# Replacing residues in a nanobody against a Collinsella multidrug transporter

The target is a multidrug transporter from Collinsella, possibly just one domain of it.

Target sequence: MRDVAESDWKLFKKMLPQWQERYMEKLIGRYVEMLNGDSEASSRFWALEERINRDKLSSGVLVNDLRRSTMHREIANLLIDSVITLDDLDGFTEDIKSYAQHWTGQ

Starting nanobody, numbered sequentially along the chain: EVQLVESGGGVVQPGGSLRLSCAASGFTVSDNRMYWYRQAAGIERELIAAITAEGRIGYVDSVKGRFTISRDNSENTMYLQMNSLRAEDTGLYYCATAAKDSSGSYYEYWGQGTLVTVSS

Here is the predicted structure of the unmutated complex.
Amino acid sequence: MRDVAESDWKLFKKMLPQWQERYMEKLIGRYVEMLNGDSEASSRFWALEERINRDKLSSGVLVNDLRRSTMHREIANLLIDSVITLDDLDGFTEDIKSYAQHWTGQ
Amino acid sequence: EVQLVESGGGVVQPGGSLRLSCAASGFTVSDNRMYWYRQAAGIERELIAAITAEGRIGYVDSVKGRFTISRDNSENTMYLQMNSLRAEDTGLYYCATAAKDSSGSYYEYWGQGTLVTVSS
Repeated sequence: MRDVAESDWKLFKKMLPQWQERYMEKLIGRYVEMLNGDSEASSRFWALEERINRDKLSSGVLVNDLRRSTMHREIANLLIDSVITLDDLDGFTEDIKSYAQHWTGQ
Repeated sequence: EVQLVESGGGVVQPGGSLRLSCAASGFTVSDNRMYWYRQAAGIERELIAAITAEGRIGYVDSVKGRFTISRDNSENTMYLQMNSLRAEDTGLYYCATAAKDSSGSYYEYWGQGTLVTVSS
């Protein structure tokens, strides 16, 4: 993988927890909405369990292989998962912004 | 044990099409985020397409509109349909996944690659 600038790597490590907290707030809102739904209690219980199992694999919840060499892929993952938008990358270099633009506009 | 095996590479003229396959064993394709990478001579491998377990798809601009990632759950196989091929698409194509094992540790798994040559 291509190298990233030290400033981009440091900024990424600073921002990622904030982005993940923002994303998990959205998930919590969806879970509350699901649990307040009209379906049977057993249906809501098992739907929540299935939903959490799916969501915990999202880049907005878990990034275990966080290294400078994997940063580009993780940015792509965050964009694909809608954890971030291009606006979230405002403080990054043009190298990162240009890379990120490849993954927007699905 | 996880294995990924690519196939479908070959020689094709500009404007032609190829369909790459990534046959998986040891995990379920539809439960995992899957990637296609491309490596041209003298260049590091580049991520070109991804599909999430939920079916969200992303492409790098240079392939967007020409390549289509998909999967077939009954065959546990991911595909890359490559249309309107250009000389710049020549390279070794890899499928990959980064998955958590039962211990909670992530591992990267890669196929061996399949060669695509676009030439007159």

All structures and outcomes here are predicted rather than measured, and real binding may differ.

## 1. p.Ala53Pro + p.Lys100Ala + p.Glu108Gln

In the starting nanobody, our first reference, CDR2's Ala53 makes no lasting contact and CDR3's Lys100 grazes target Leu62 and Asn64. Binder Glu108 forms a salt bridge with target Arg73, close to the target's like-charged Asp65.

With these replacements, the nanobody is predicted to bind far worse. Gln108 only hydrogen-bonds to target Arg73, which loses its bond to binder Tyr37; Pro53 and Ala100 find no partner. The missing salt bridge is a suspect, though not isolated here.

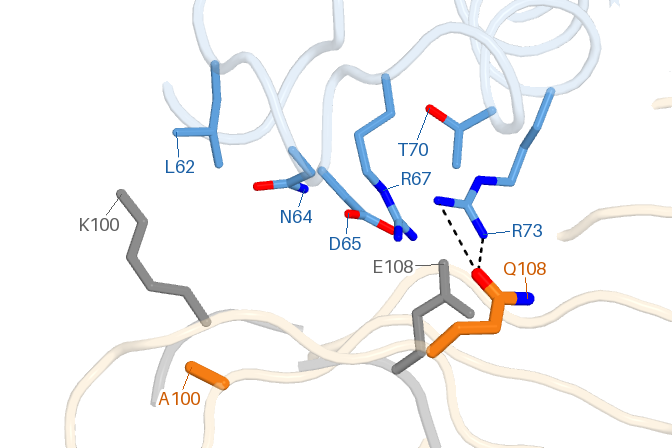
p.Glu108Gln and p.Lys100Ala, old side chains gray and new orange, with target Asn64, Asp65 and Arg73 in blue. Each close-up shows one of several predicted models, with close polar atoms joined by dashes; the description keeps to bonds found in a majority of the models.

## 2. p.Glu108Tyr

This mutant changes only the glutamate paired with target Arg73. If it becomes tyrosine, binding is expected to be much poorer. No reliable binding pose emerges, perhaps because a bulky, neutral ring cannot replace a carboxylate.

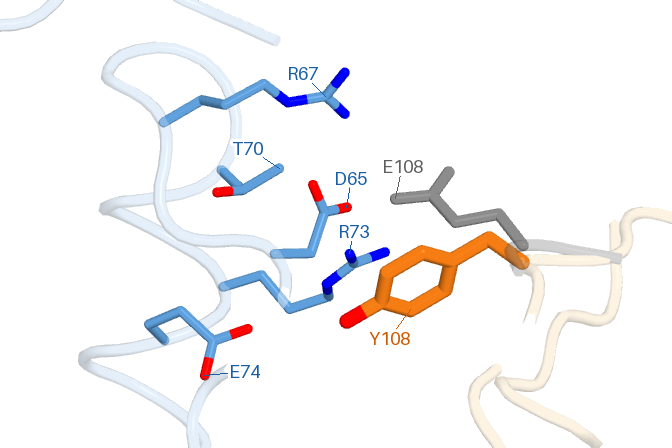
p.Glu108Tyr overlaid on the reference pose, near target Asp65, Arg67 and Arg73.

## 3. p.Ser105Arg

Ser105 in CDR3 has no regular partner. According to the structural model, arginine leaves binding essentially unaffected. It finds no partner either, and the reference stays.

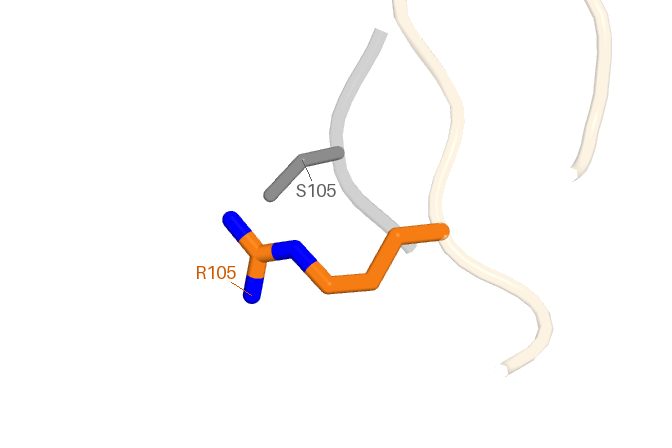
p.Ser105Arg, with no target residue near enough to draw.

## 4. p.Arg56Gln + p.Ile57Leu + p.Tyr106Phe

CDR2's Arg56 rests on target Ile80, hydrogen-bonds to its backbone and pairs with target Asp81. Binder Ile57 brushes target Gln106, while CDR3's Tyr106 lies against target Asn64.

Checked in silico, the trio looks like a wash and is dropped. Gln56 keeps the backbone bond without the salt bridge, Leu57 grazes target Ile80, and Phe106 moves onto target Asp65. That bridge appears dispensable in this combination.

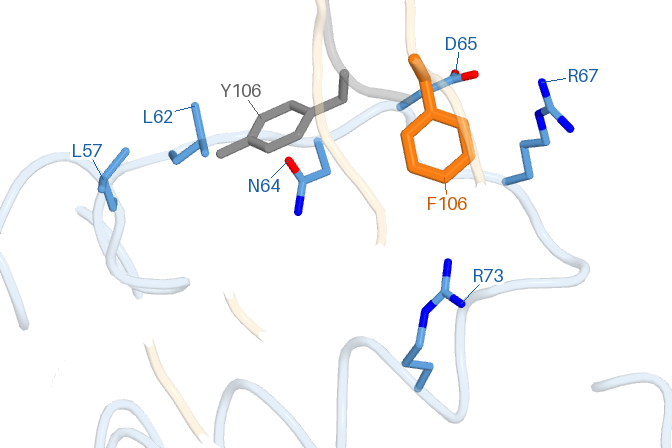
p.Tyr106Phe beside target Asn64 and Asp65.

## 5. p.Ala50Trp

Ala50 in CDR2 only just reaches target Ile80. In silico, tryptophan should lower affinity sharply. The model cannot place this mutant with confidence, which suggests too little room for the large ring.

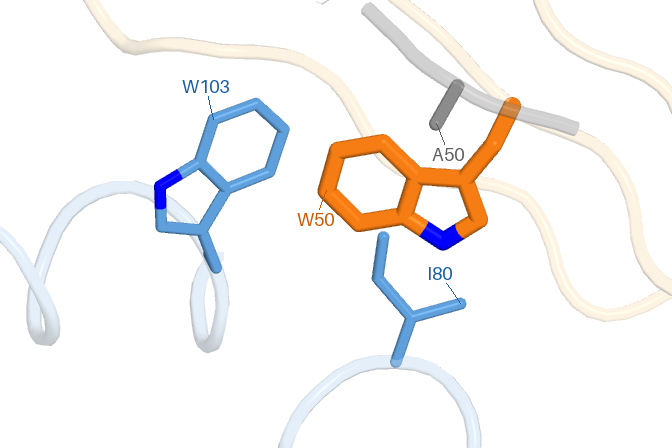
p.Ala50Trp with target Ile80 and Trp103.

## 6. p.Arg33Asp + p.Glu54Asp + p.Gly104Arg

CDR1's Arg33 leans on target Asn77 and forms a salt bridge with target Asp81. CDR2's Glu54 skims target Arg54, and CDR3's Gly104 has no stable contact.

Together, the replacements severely compromise predicted affinity, leaving no trustworthy pose. Asp33 might repel target Asp81, but the other changes could contribute.

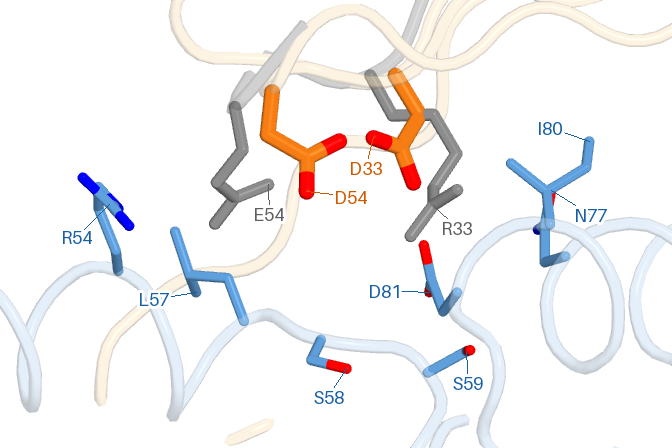
p.Arg33Asp and p.Glu54Asp near target Arg54, Asn77 and Asp81.

## 7. p.Ala98Val

Ala98 in CDR3 does not consistently reach the target. With valine in place, the nanobody is predicted to bind better, and this mutant becomes the reference.

Val98 sits against target Asp65, probably filling space that alanine leaves empty. In the framework, Val60 now meets target Trp103, and Asp61 gains a backbone-to-backbone hydrogen bond with target His102.

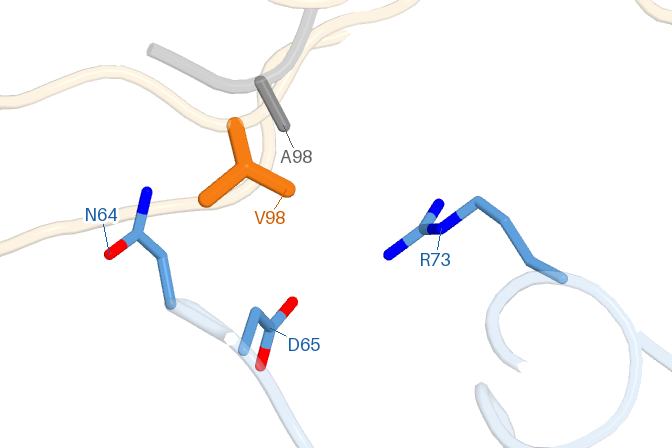
p.Ala98Val with target Asn64, Asp65 and Arg73.

## 8. p.Arg33Glu

This replacement reverses the charge that pairs with target Asp81. If it is made, binding is predicted to be far poorer. The pose becomes uncertain, as might be expected when one acid faces another.

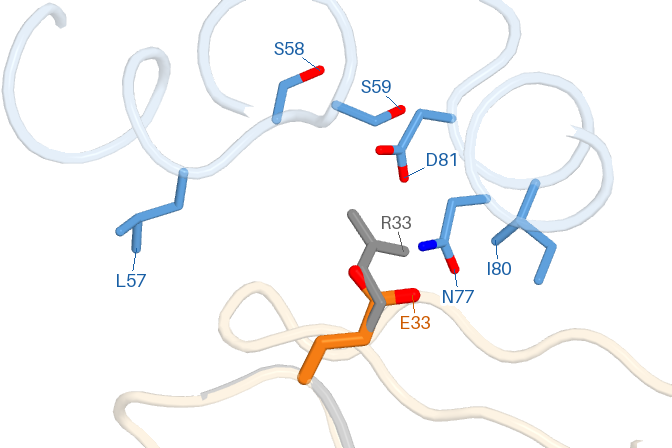
p.Arg33Glu overlaid on the reference pose, near target Asn77 and Asp81.

## 9. p.Glu108Asn

In the current reference, Glu108 forms salt bridges with the target's Arg67 and Arg73. According to the model, asparagine decreases binding.

Asn108 hydrogen-bonds to target Asp65 and Arg73, but these lose their contacts with binder Val98 and Tyr37, respectively. Every neutral residue tried here accompanies a loss, so the negative charge seems to matter.

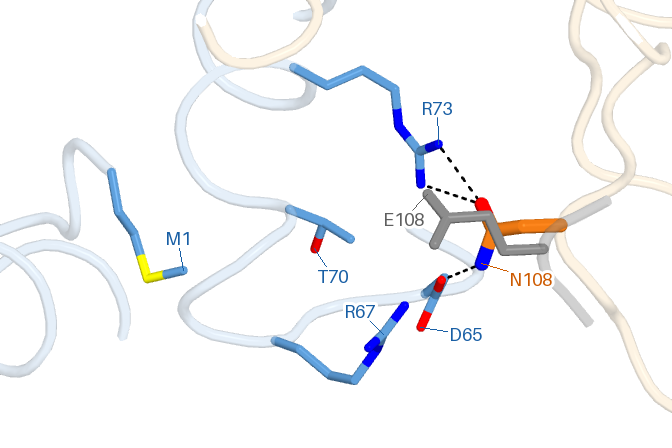
p.Glu108Asn among target Asp65, Arg67 and Arg73.

## 10. p.Tyr35Ala

Tyr35 in CDR1 lies against target Arg73 and Asn77, hydrogen-bonding to the latter. Checked computationally, alanine looks like a major downgrade. No convincing pose remains, presumably because a methyl group supplies neither the ring's surface nor its hydroxyl.

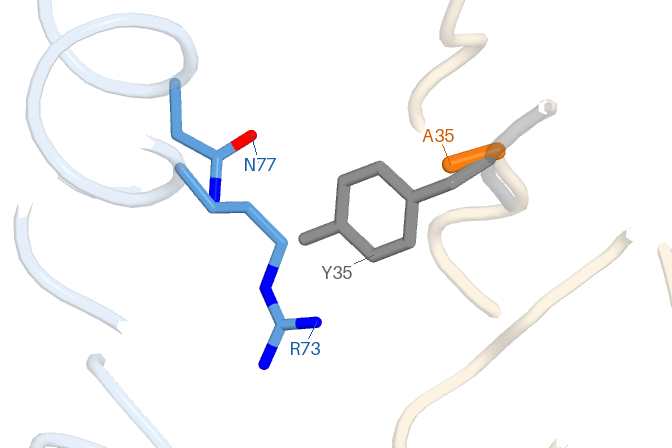
p.Tyr35Ala overlaid on the reference pose, with target Arg73 and Asn77.

## 11. p.Tyr35Asn + p.Glu54Ala + p.Arg56Ser

The same tyrosine changes along with binder Glu54, which skims target Arg54, and binder Arg56, which rests on target Ile80. In silico, the set should lower affinity greatly. The complex cannot be modelled confidently. Losing the ring would fit mutant 10, although the blame may be shared.

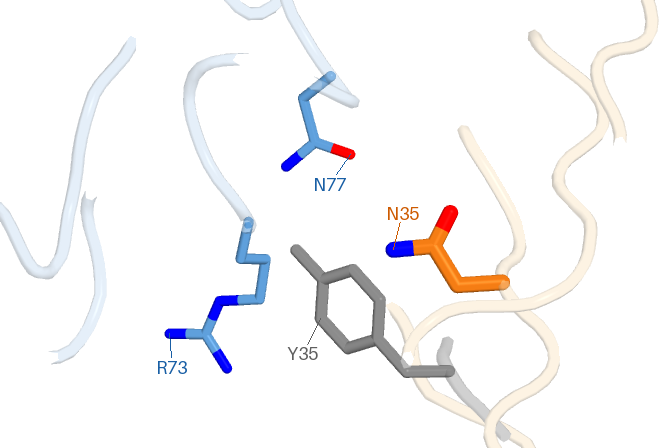
p.Tyr35Asn beside target Arg73 and Asn77.

## 12. p.Tyr106Lys

Binder Tyr106 lies against target Asn64. Lysine is predicted to leave affinity about level, so the reference stands. Lys106 keeps that contact and adds a hydrogen bond, while binder Val98 lets go of target Asp65. Gains and losses may cancel.

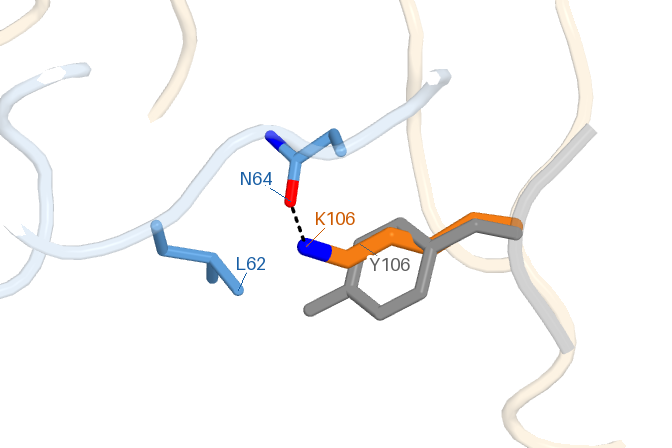
p.Tyr106Lys near target Leu62 and Asn64.

## 13. p.Val98Asp

Binder Val98 sits against target Asp65. With aspartate there, the nanobody is expected to bind worse.

Asp98 gains a salt bridge to target Arg73, but binder Arg33 trades target Asp81 for Glu74, and binder Asp61 loses its hydrogen bonding to target His102. The new charge pair apparently fails to repay this wider disturbance.

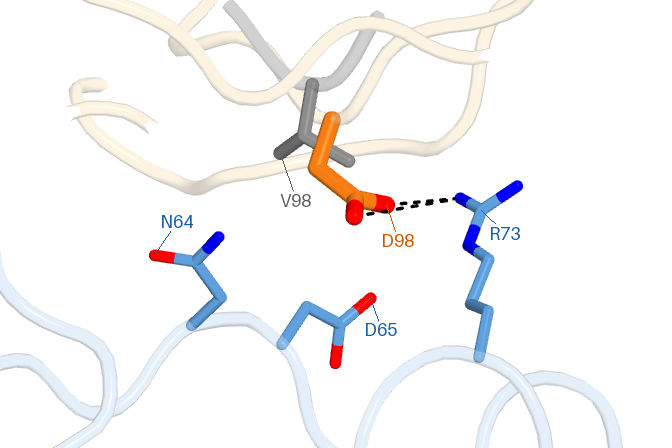
p.Val98Asp with target Asp65 and Arg73.

## 14. p.Asp31Arg + p.Arg33Ile + p.Glu54Ala

CDR1's Asp31 has no lasting partner, and its neighbour Arg33 engages target Asn77 and Asp81. Binder Glu54 brushes target Arg54. If all three are replaced, binding is expected to be comparable, and the reference is unchanged.

Arg31 grazes target Leu57, Ile33 keeps target Asn77, and Ala54 meets target Ser58. Binder Thr52 now contacts target Ile80 and hydrogen-bonds to target Asp81, possibly offsetting the lost salt bridge.

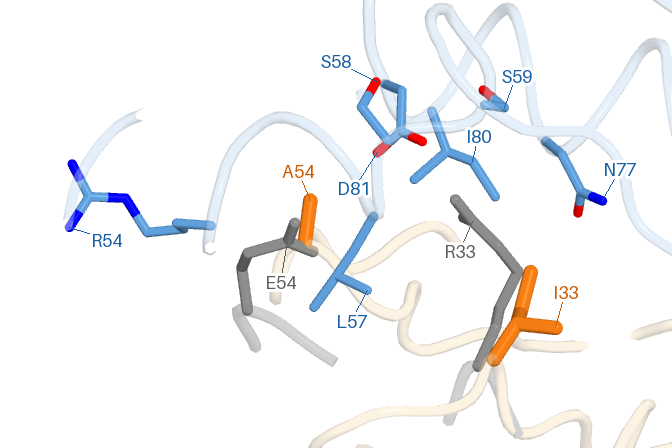
p.Arg33Ile and p.Glu54Ala near target Ser58, Asn77 and Asp81.

## 15. p.Arg33Asn

Here Arg33, the partner of target Asn77 and Asp81, changes alone. According to the model, asparagine increases binding, and it joins Val98 in the reference.

Asn33 only brushes target Ser59 and Asn77. However, binder Asp31 reaches target Leu57, and binder Thr52 settles on target Ile80 and hydrogen-bonds to target Asp81. A smaller, neutral side chain may let its neighbours approach without the repulsion an acid would bring.

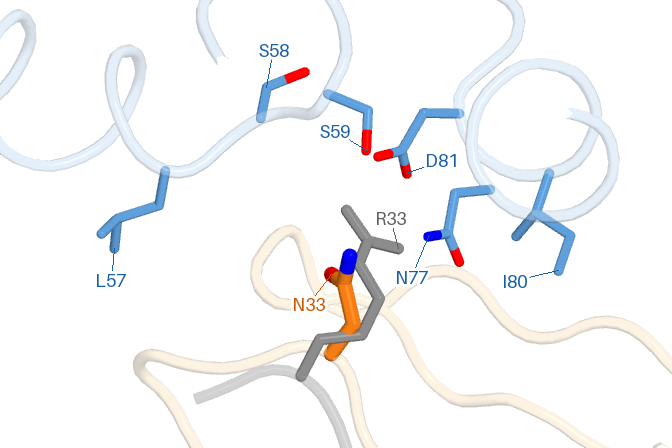
p.Arg33Asn with target Leu57, Ser59, Asn77 and Asp81.

## 16. p.Glu54Ser

Binder Glu54 now presses against target Ser58 and Asp81, near the target's negative Asp55. Checked in silico, serine looks like an even trade and is not kept. Ser54 hydrogen-bonds to target Asp81; that bond and reduced repulsion perhaps just balance the lost packing.

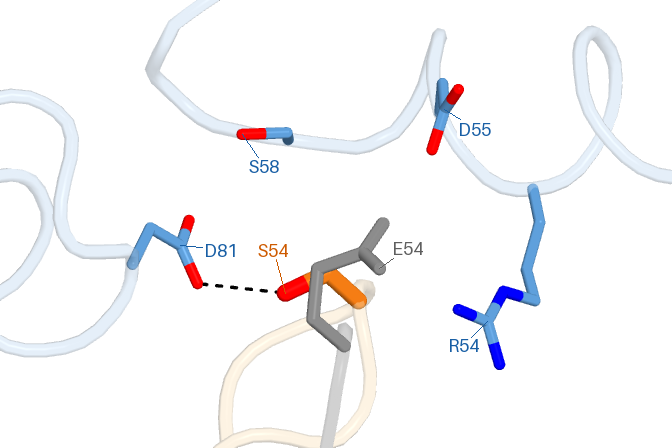
p.Glu54Ser beside target Asp55, Ser58 and Asp81.

## 17. p.Arg56Phe

Binder Arg56 lies across target Ile80 and Asp81. In silico, phenylalanine should lower affinity steeply. The nanobody docks differently, with Phe56 against target Trp103, Thr104 and Gly105. A rigid, nonpolar ring may suit the original site less well than flexible, polar arginine or glutamine.

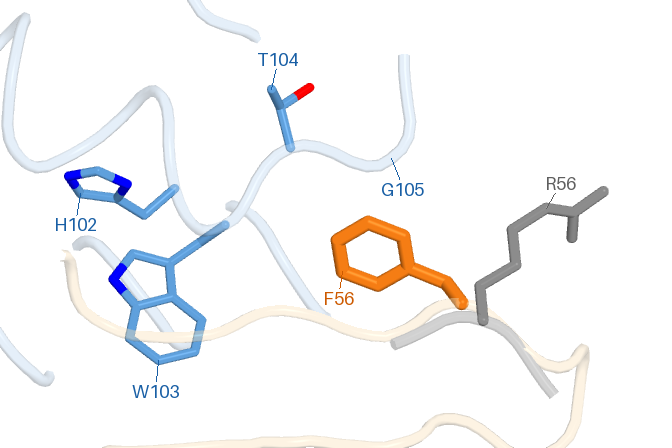
p.Arg56Phe near target Trp103, Thr104 and Gly105, with the reference overlaid on the mutant's pose.

## 18. p.Val29Ile + p.Glu54Ser + p.Ile57Thr

CDR1's Val29 makes no regular contact. In CDR2, Glu54 meets target Ser58 and Asp81, and Ile57 grazes target Ile80 and Gln106. The combination boosts predicted affinity and becomes the reference.

Ser54 again hydrogen-bonds to target Asp81, Ile29 remains unengaged, and Thr57 skims target Ile80. Serine alone makes little difference, so the gain presumably needs at least one companion replacement. The contacts do not explain why.

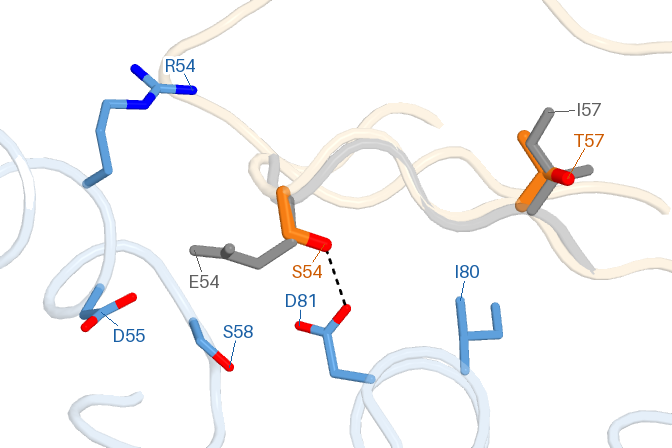
p.Glu54Ser and p.Ile57Thr near target Asp55, Ile80 and Asp81.

## What this target wants from a binder

The best design carries p.Val29Ile + p.Arg33Asn + p.Glu54Ser + p.Ile57Thr + p.Ala98Val. It is predicted to bind far better than the start, with a confidently modelled interface.

Final sequence: EVQLVESGGGVVQPGGSLRLSCAASGFTISDNNMYWYRQAAGIERELIAAITASGRTGYVDSVKGRFTISRDNSENTMYLQMNSLRAEDTGLYYCATVAKDSSGSYYEYWGQGTLVTVSS

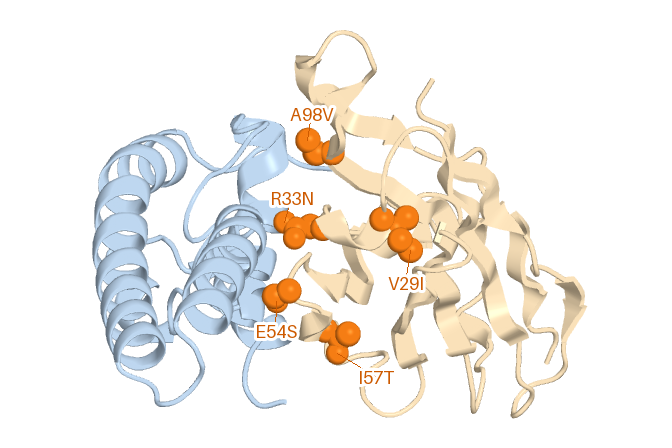
The final complex, target pale blue and binder pale orange, with side chains that differ from the start as orange spheres.

The predictions favor two anchors: glutamate at binder position 108, facing target Arg67 and Arg73, and tyrosine at 35, against target Arg73 and Asn77. Around them, they prefer a compact hydrophobic residue at 98 and a small, neutral one at 33. CDR2's polar Thr52, Ser54 and Arg56 surround target Asp81, while binder positions 105 and 106 tolerate the changes tried.

The framework also carries contacts, though no mutant tests them. Tyr37 and Leu47 meet target Arg73, Glu44 holds the target's N-terminus, and Val60, Asp61 and Lys64 line the stretch around target His102.

On the binder, the predictions argue against acids at 33 or 98, aromatic rings at 50 or 56, trimming Tyr35 and neutralizing Glu108.